The target was a DUF1652 domain-containing protein.

Target sequence: MFPLLQLCQIVESGFYPLSCTCTVNPDGSLRVTIIDPESGRVKLLITGVSTATLTSVRETANFIGELRTELKAGRRAFAG

Starting antibody Fv, with heavy (HC) and light (LC) chains each numbered sequentially: VH: EVQLVQSGAEVKKPGSSVKVSCKASGGISLLLGISWVRQAPGQGLEWMGGIIPIIDETNYAQKFQGRVTITADESTSTAYMELSSLRSEDTAVYYCARPPVGPSDPESAYPSWGQGTLVTVSS VL: NFMLTQPHSVSESPGKTVTISCTRSSGSIRSNYVYWYQQRPGSAPTTVIYRNSNRPSGVPDRFSGSIDSSSNSASLTISGLKTEDEADYYCQSHRGDEFYMVFGGGTKLTVL

Computed backbone of the complex, before any changes:
């Protein structure tokens, strides 16, 4: 079980050297934003991410992998 | 406070190997990644390679491909760099460095460096 | 693949301003963030500029970083030079979206 700050740090590091910001919403869900350094445009934004299944290294790695697949597909995801 | 503490200086003979450790403390996770950078006497900073365990990504500079192995042990919060087939030209200070973490921790928004480990290769 | 080219050395008098350049050989300097490190003799590098132009806490505001797309370069500017600024300075960027660092050759700053 990760503290929420540590969970956000792990998610952010999974996209380095890109700019990733992971914050906790008031309801305890996550907001993840990935920005292109050159343009400053949002490459991916997802919010309302439940932390209920992000309790282990493997679950967190799987979540990061899903987001990386979306980035590589060239799609901009806007979820709420 | 984030700190990277490296293993002590080593004196090695040509043809042997060295394994330098880098322990992360202060609540930081090695899942965030580690780079290894060396500096020969009077020379500049030279990137050797790095690892980001959470995404299972390890990269090596072409110059060191085949001689360097970088690993991380999350259970001990320790990263390792092993350089084999040492030559006198490998005499250098070896640094570990943590990549920046995003803005969720403002004290970690920029890279931080270990204190360095002198490896001397002499006949 | 690209290189970051820095002048080998620069010198200037206390109180003056110096600019250290960092030119990217291929691809846009803006494609990846640029970091600047200060290294005093016998010490580990420390970060003085991150993500092109931001200063870590404790770095004086006389240190500034900038990007110039027309020359495809980054610059570290140090105004109000002090003798303690005498050090080696390195720029650093990344290759693409990969965890793969590229360092400039370093610049020795002498404060006369």

All structures and binding outcomes described here came from computation, and none was measured.

The first step mutated LC arginine 30 to lysine, aspartate 97 to tyrosine and glutamate 98 to tyrosine. The original residues lay against target Glu38, Leu18 and, marginally, Pro17, respectively. The variant was predicted to bind far worse, and the starting design remained the template. No reliable complex emerged to show which mutation was responsible.

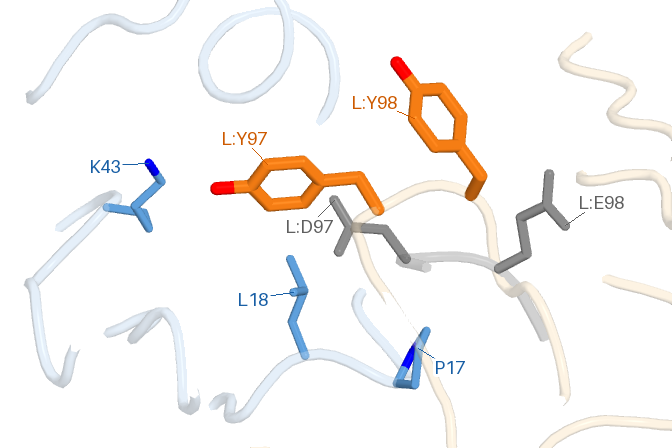
LC aspartate 97 and glutamate 98 to tyrosine near target Pro17, Leu18 and Lys43, with old side chains gray, new ones orange and target residues blue. Throughout, dashed lines are the polar contacts of just the one model drawn; a bond that most other predictions lack is treated as absent in the text.

Next, LC arginine 30, which rested on target Glu38, was mutated to glycine. Predicted binding remained comparable, and the template was kept. The glycine formed a backbone-to-backbone hydrogen bond with Glu38, suggesting that a positive side chain was dispensable there.

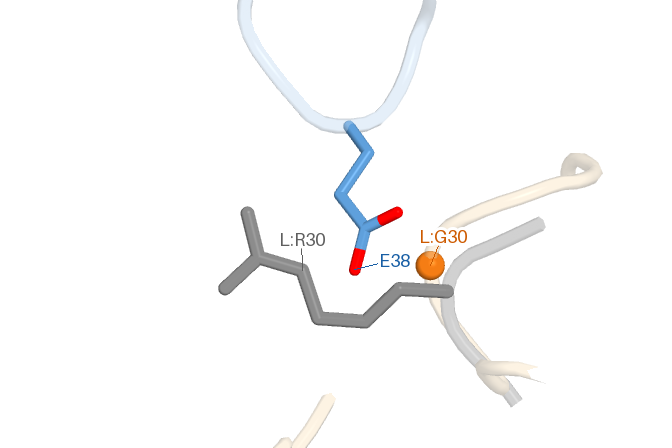
LC arginine 30 to glycine beside target Glu38.

HC leucine 31 to threonine altered a CDR-H1 residue that touched target Ile10 and Val57. The modelled interaction suffered, and leucine was retained. Threonine reached only Ile10, probably being too short and polar to cover this hydrophobic helical surface.

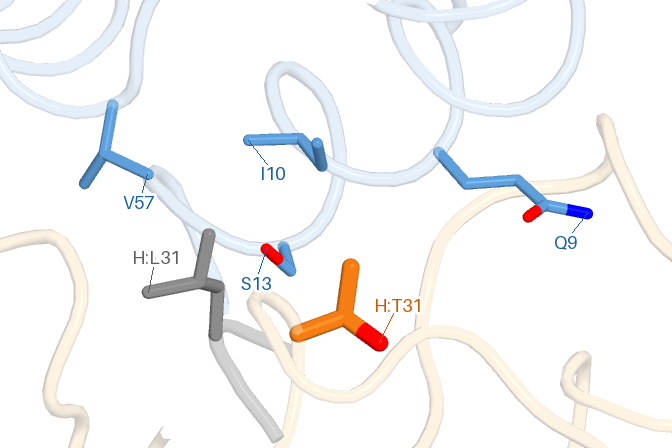
HC leucine 31 to threonine near target Ile10 and Val57.

The following step combined HC isoleucine 54 to leucine, HC serine 104 to lysine and LC arginine 30 to histidine. On the target, the isoleucine contacted Ile10, Ala61 and Ile64, the serine hydrogen-bonded to Glu12, and the arginine met Glu38. Binding was expected to be severely compromised, and the set was discarded. The variant could not be placed with confidence, and the separate effects were unresolved.

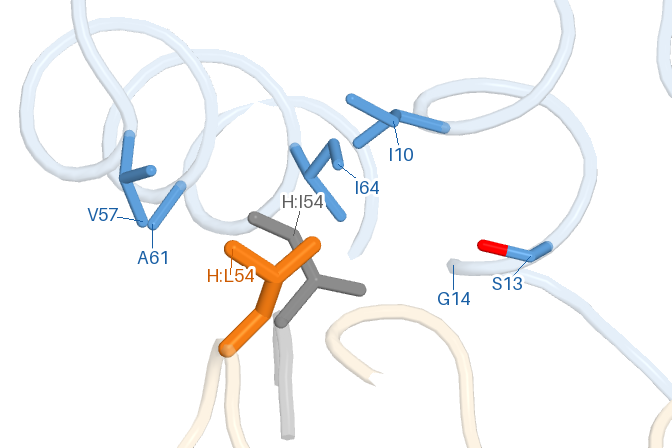
HC isoleucine 54 to leucine, overlaid on the earlier pose, near target Ile10, Ala61 and Ile64.

LC tyrosine 33, lying against target Ser19 and Pro37, was mutated to phenylalanine. Computed binding was left essentially unchanged, so tyrosine stayed. Phenylalanine preserved both contacts, implying that the ring mattered more than its hydroxyl.

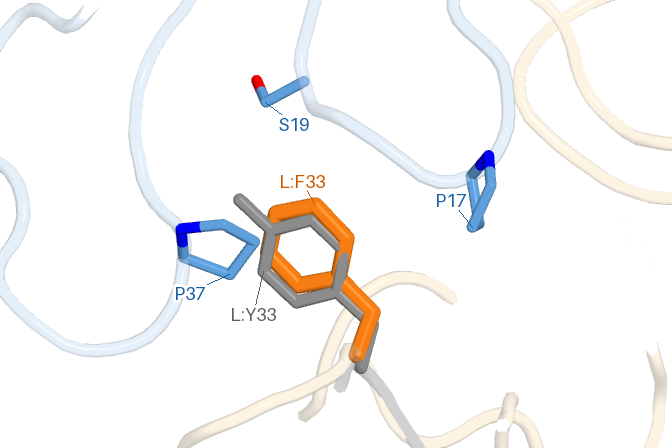
LC tyrosine 33 to phenylalanine beside target Ser19 and Pro37.

HC isoleucine 52 to lysine replaced a CDR-H2 residue that only grazed target Ser13 and Tyr16. The mutation shifted predicted binding favorably and entered the template. Lysine hydrogen-bonded to the backbone of both residues, its long side chain presumably delivering an amine to exposed carbonyls at the helix end. Elsewhere, HC Val101 gained contact with target Ser13, while HC Ser108 and LC Tyr33 hydrogen-bonded to target Gln9 and Ser19, respectively. These gains apparently outweighed the lysine's proximity to the like-charged target Arg68 and the loss of that arginine's salt bridge with HC Glu57.

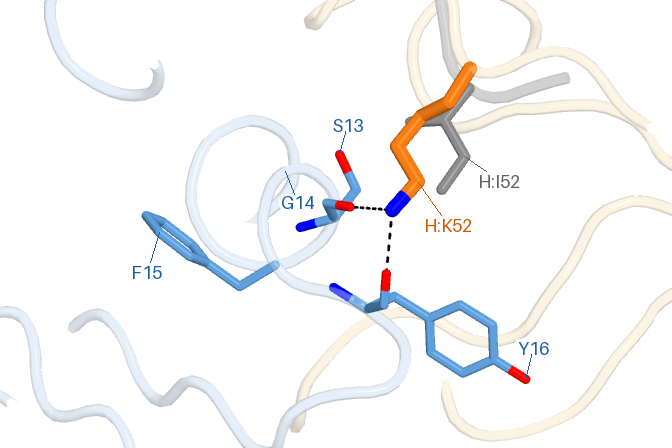
HC isoleucine 52 to lysine near target Ser13, Gly14, Phe15 and Tyr16.

Within CDR-H3, HC proline 100 to leucine, proline 103 to valine and serine 104 to tyrosine were then combined. The old residues engaged target Tyr16, Thr21 and Glu12, respectively. This variant was computed to bind much more poorly and was dropped. It had no dependable pose, perhaps because the loop lost the rigidity of its prolines or the serine's hydrogen bonds.

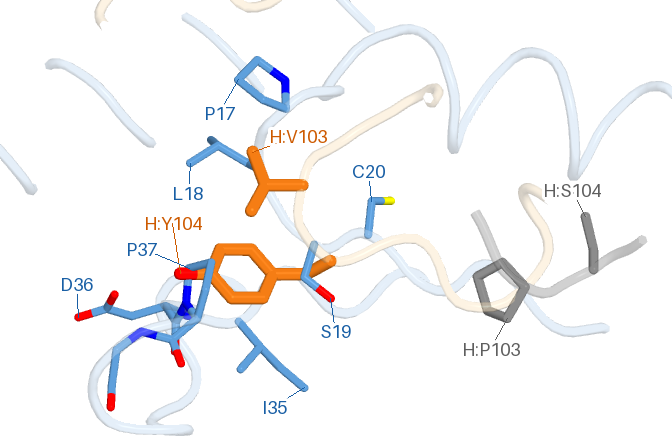
HC serine 104 to tyrosine and proline 103 to valine, overlaid on the earlier pose, near target Ser19, Cys20 and Pro37.

LC phenylalanine 99, packed against target Tyr16, was mutated to leucine. Predicted binding deteriorated sharply, and phenylalanine was kept. No credible complex was obtained, but a smaller aliphatic side chain plausibly could not replace the packing between two aromatic rings.

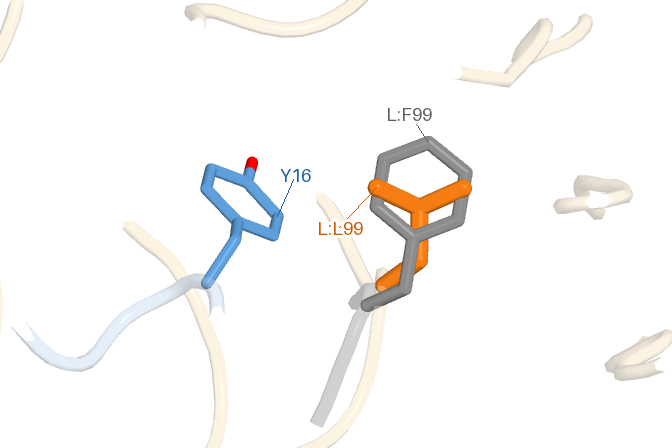
LC phenylalanine 99 to leucine beside target Tyr16.

HC glycine 102 to tyrosine added a ring where the template lightly touched target Glu12 and Cys20. The computed interaction suffered, so glycine remained. Tyrosine merely brushed Glu12, and HC Ser108 lost its hydrogen bond to target Gln9. The loop may have depended on glycine's conformational freedom.

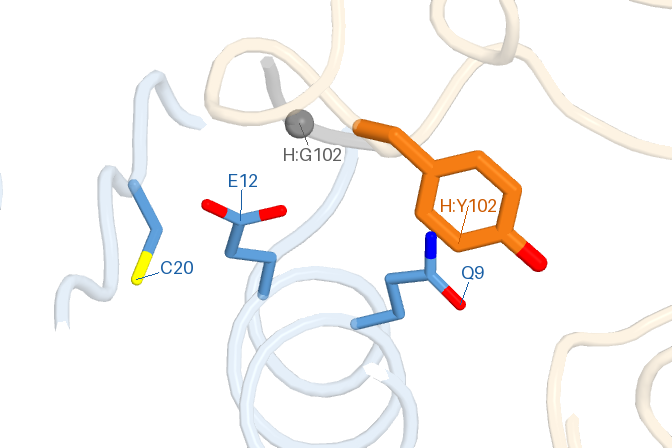
HC glycine 102 to tyrosine near target Gln9, Glu12 and Cys20.

HC serine 104 to lysine was next tested alone. The serine bonded to target Glu12 through both backbone and hydroxyl. Binding was predicted to be greatly compromised, and the mutation was rejected. Although no pose could be trusted, the result suggested that an opposite charge was no substitute for a short, precisely placed hydrogen-bond donor.

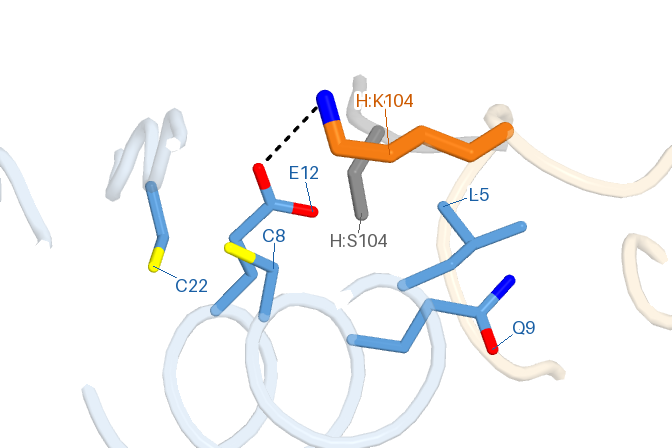
HC serine 104 to lysine near target Leu5, Glu12 and Cys22.

Another step joined HC isoleucine 54 to leucine, HC serine 108 to arginine and LC phenylalanine 99 to methionine. These positions had contacted the target's Ile10 patch, Gln9 and Tyr16, respectively. With all three introduced, modelled binding was drastically weakened, and the template stood. No convincing pose emerged. Losing the LC Phe99 ring was a plausible cause, given the earlier leucine result, but its effect was not isolated here.

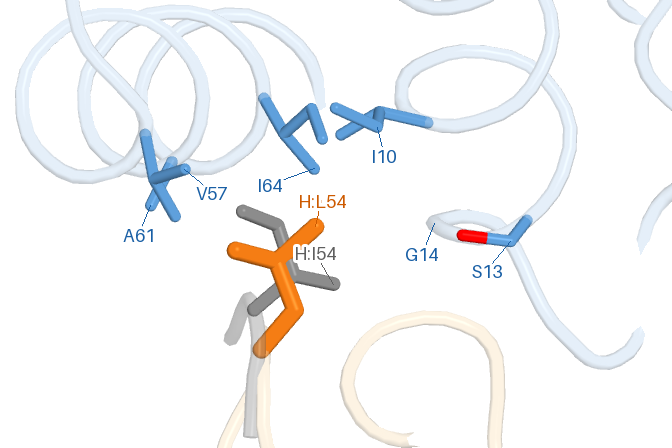
HC isoleucine 54 to leucine among target Ile10, Val57, Ala61 and Ile64.

LC methionine 101, a CDR-L3 residue without persistent target contact, was mutated to glutamate. This moved computed binding in a favorable direction and was carried forward. Glutamate hydrogen-bonded to target Tyr16, while HC Asp105 lost its bond to target Gln9. The carboxylate probably supplied a polar partner for a tyrosine whose ring was already well enclosed.

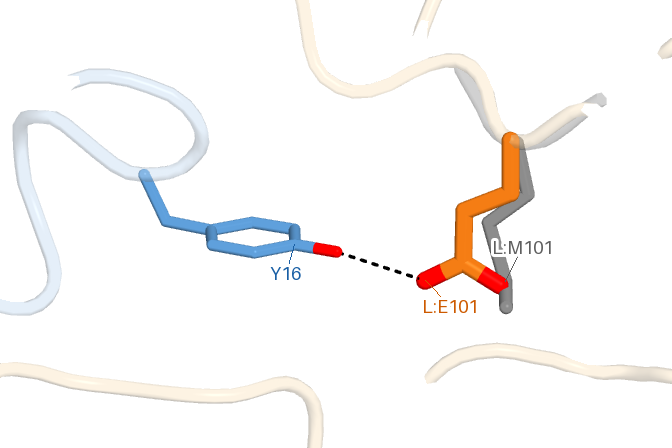
LC methionine 101 to glutamate beside target Tyr16.

LC arginine 30 to tryptophan, arginine 51 to tyrosine and histidine 94 to arginine followed together. On the target, the first had touched Glu38, the second skimmed Ser19, and the third met Tyr16 and Pro17. The variant was predicted to bind worse and was set aside. LC Trp30 and Ser31 contacted Glu38, and LC Arg94 bonded to the Pro17 backbone but left Tyr16. LC Tyr51 made no lasting contact, and LC Tyr33 disengaged from Ser19. The losses at Tyr16 and Ser19 may have outweighed the gains.

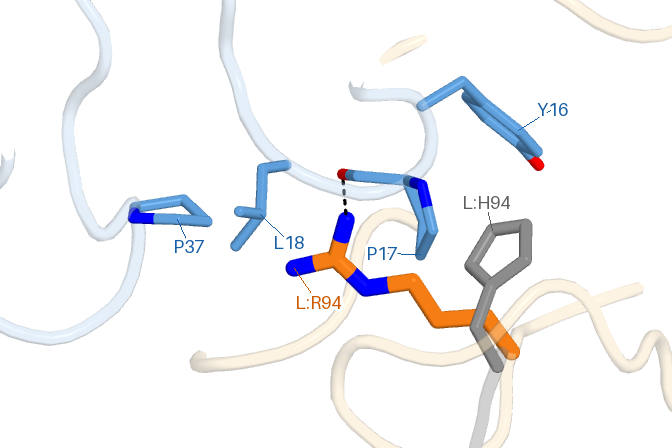
LC histidine 94 to arginine near target Tyr16, Pro17, Leu18 and Pro37.

HC isoleucine 28, in faint contact with target Gln9, was mutated to tyrosine. Modelled binding remained comparable, and the mutation was not adopted. The ring lay against target Phe2, Gln6 and Val57, and the contacts did not explain why this brought no benefit.

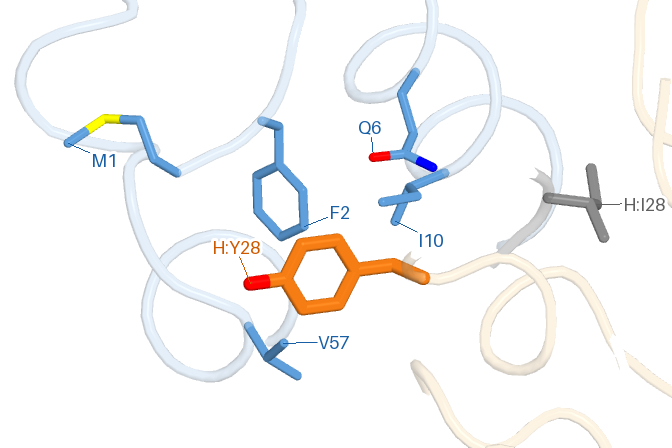
HC isoleucine 28 to tyrosine, with the old binder overlaid on the new pose, near target Phe2, Gln6 and Val57.

The next step combined HC leucine 32 to histidine, lysine 52 to tyrosine and serine 104 to lysine. The leucine had covered target Gln9, Ile10 and Ser13, the lysine bonded to the Tyr16 backbone, and the serine to Glu12. The predicted interaction suffered heavily, and the template was unchanged. HC His32 bonded to Ser13 but left Ile10, HC Tyr52 bonded to the backbone of target Ser13 and Gly14, and HC Lys104 traded the Glu12 bonds for one to the target Cys22 backbone. Neighboring CDR-H3 residues also lost packing. Having been damaging alone, HC Lys104 was probably a major contributor.

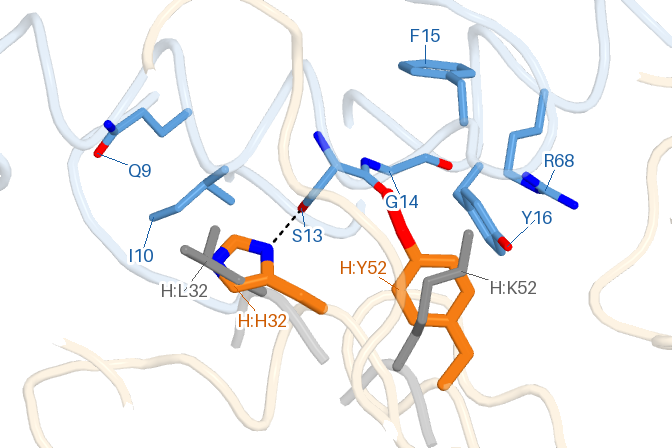
HC lysine 52 to tyrosine and leucine 32 to histidine near target Ile10, Ser13, Gly14 and Tyr16.

HC proline 100, resting on target Tyr16, was mutated to valine. Binding was expected to be largely untouched, and proline was retained. Valine scarcely reached Tyr16, and the hydrogen bonds from LC Glu101 and HC Ser108 disappeared. New packing by HC Val101, Pro103 and Ser104 against target Tyr16, Glu12 and Cys8, respectively, may have compensated.

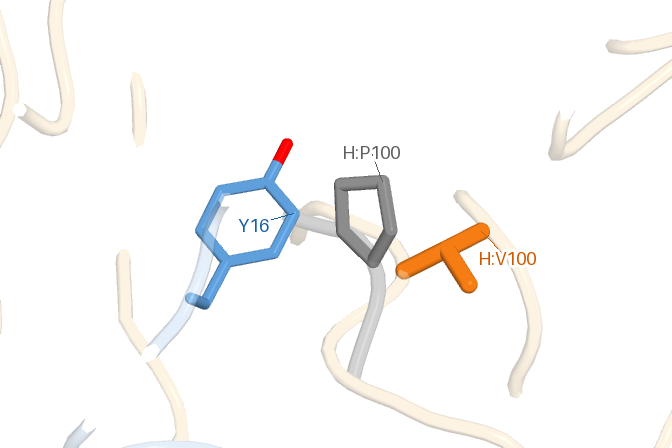
HC proline 100 to valine beside target Tyr16.

HC valine 101 to isoleucine, HC aspartate 105 to asparagine and LC histidine 94 to alanine were then introduced together. The valine had contacted target Gln9, Glu12 and Ser13, the aspartate Gln9, and the histidine Tyr16 and Pro17. Predicted binding improved, and all three joined the template. Isoleucine kept Gln9 and Ser13, asparagine kept Gln9, and alanine kept only Pro17. Target Tyr16 gained a hydrogen bond from LC Gln92 and packing from LC Glu101. Alanine may have made room for these, and asparagine may have eased repulsion near Glu12, but no mutation could be credited individually.

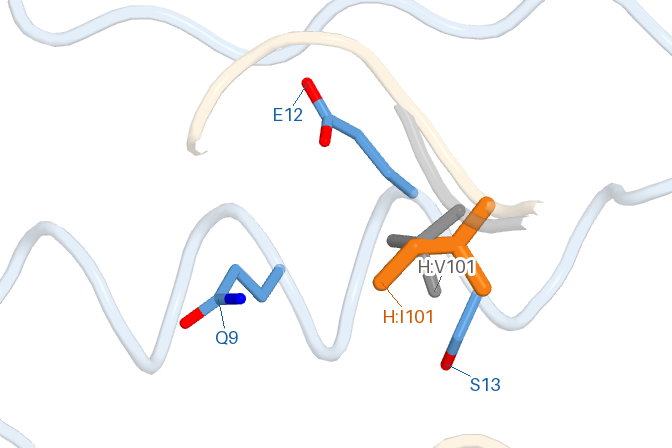
HC valine 101 to isoleucine near target Gln9, Glu12 and Ser13.

LC glutamate 98 to arginine reversed the charge of a residue that just reached target Pro17. This left computed binding about where it was, and glutamate stayed. Arginine touched Pro17 equally lightly, consistent with a peripheral position.

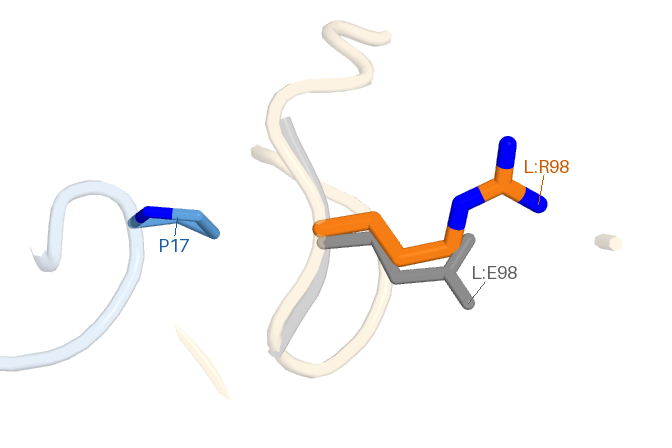
LC glutamate 98 to arginine beside target Pro17.

The best design overall carried HC Lys52, Ile101 and Asn105 with LC Ala94 and Glu101. It had a confidently modelled interface and was predicted to bind far better than the starting Fv.

Final sequence: VH: EVQLVQSGAEVKKPGSSVKVSCKASGGISLLLGISWVRQAPGQGLEWMGGIKPIIDETNYAQKFQGRVTITADESTSTAYMELSSLRSEDTAVYYCARPPIGPSNPESAYPSWGQGTLVTVSS VL: NFMLTQPHSVSESPGKTVTISCTRSSGSIRSNYVYWYQQRPGSAPTTVIYRNSNRPSGVPDRFSGSIDSSSNSASLTISGLKTEDEADYYCQSARGDEFYEVFGGGTKLTVL

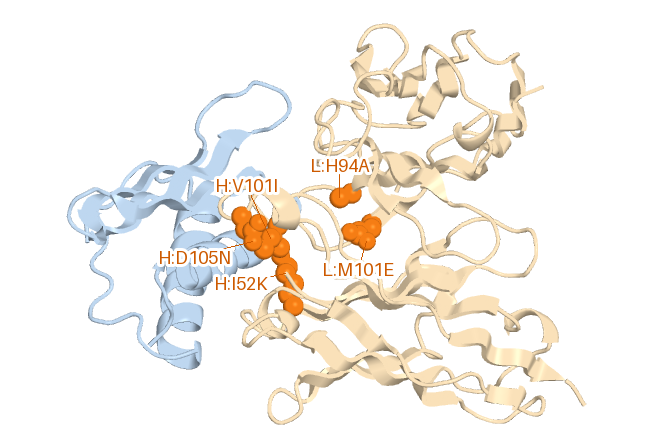
The final complex, with the target pale blue, the binder pale orange and side chains differing from the start as orange spheres.

Taken together, the predictions favored a binder that enclosed target Tyr16, with an aromatic ring at LC 99, packing from HC Pro99 and Pro100, and hydrogen-bonding partners at LC 101 and 92. They also favored lysine at HC 52 to reach the nearby target backbone, serine at HC 104 to engage target Glu12, and glycine at HC 102. Aliphatic residues at HC 31, 32, 54 and 55 covered the target's hydrophobic patch of Ile10, Val57, Ala61 and Ile64, while HC Ile101, HC Asn105 and LC Ala94 were supported only as a set. The predictions argued against lysine at HC 104, bulk at HC 102, a short polar residue at HC 31 and removal of the ring at LC 99. The single mutations tried at HC 28 and 100 and at LC 30, 33 and 98 were tolerated without predicted gain.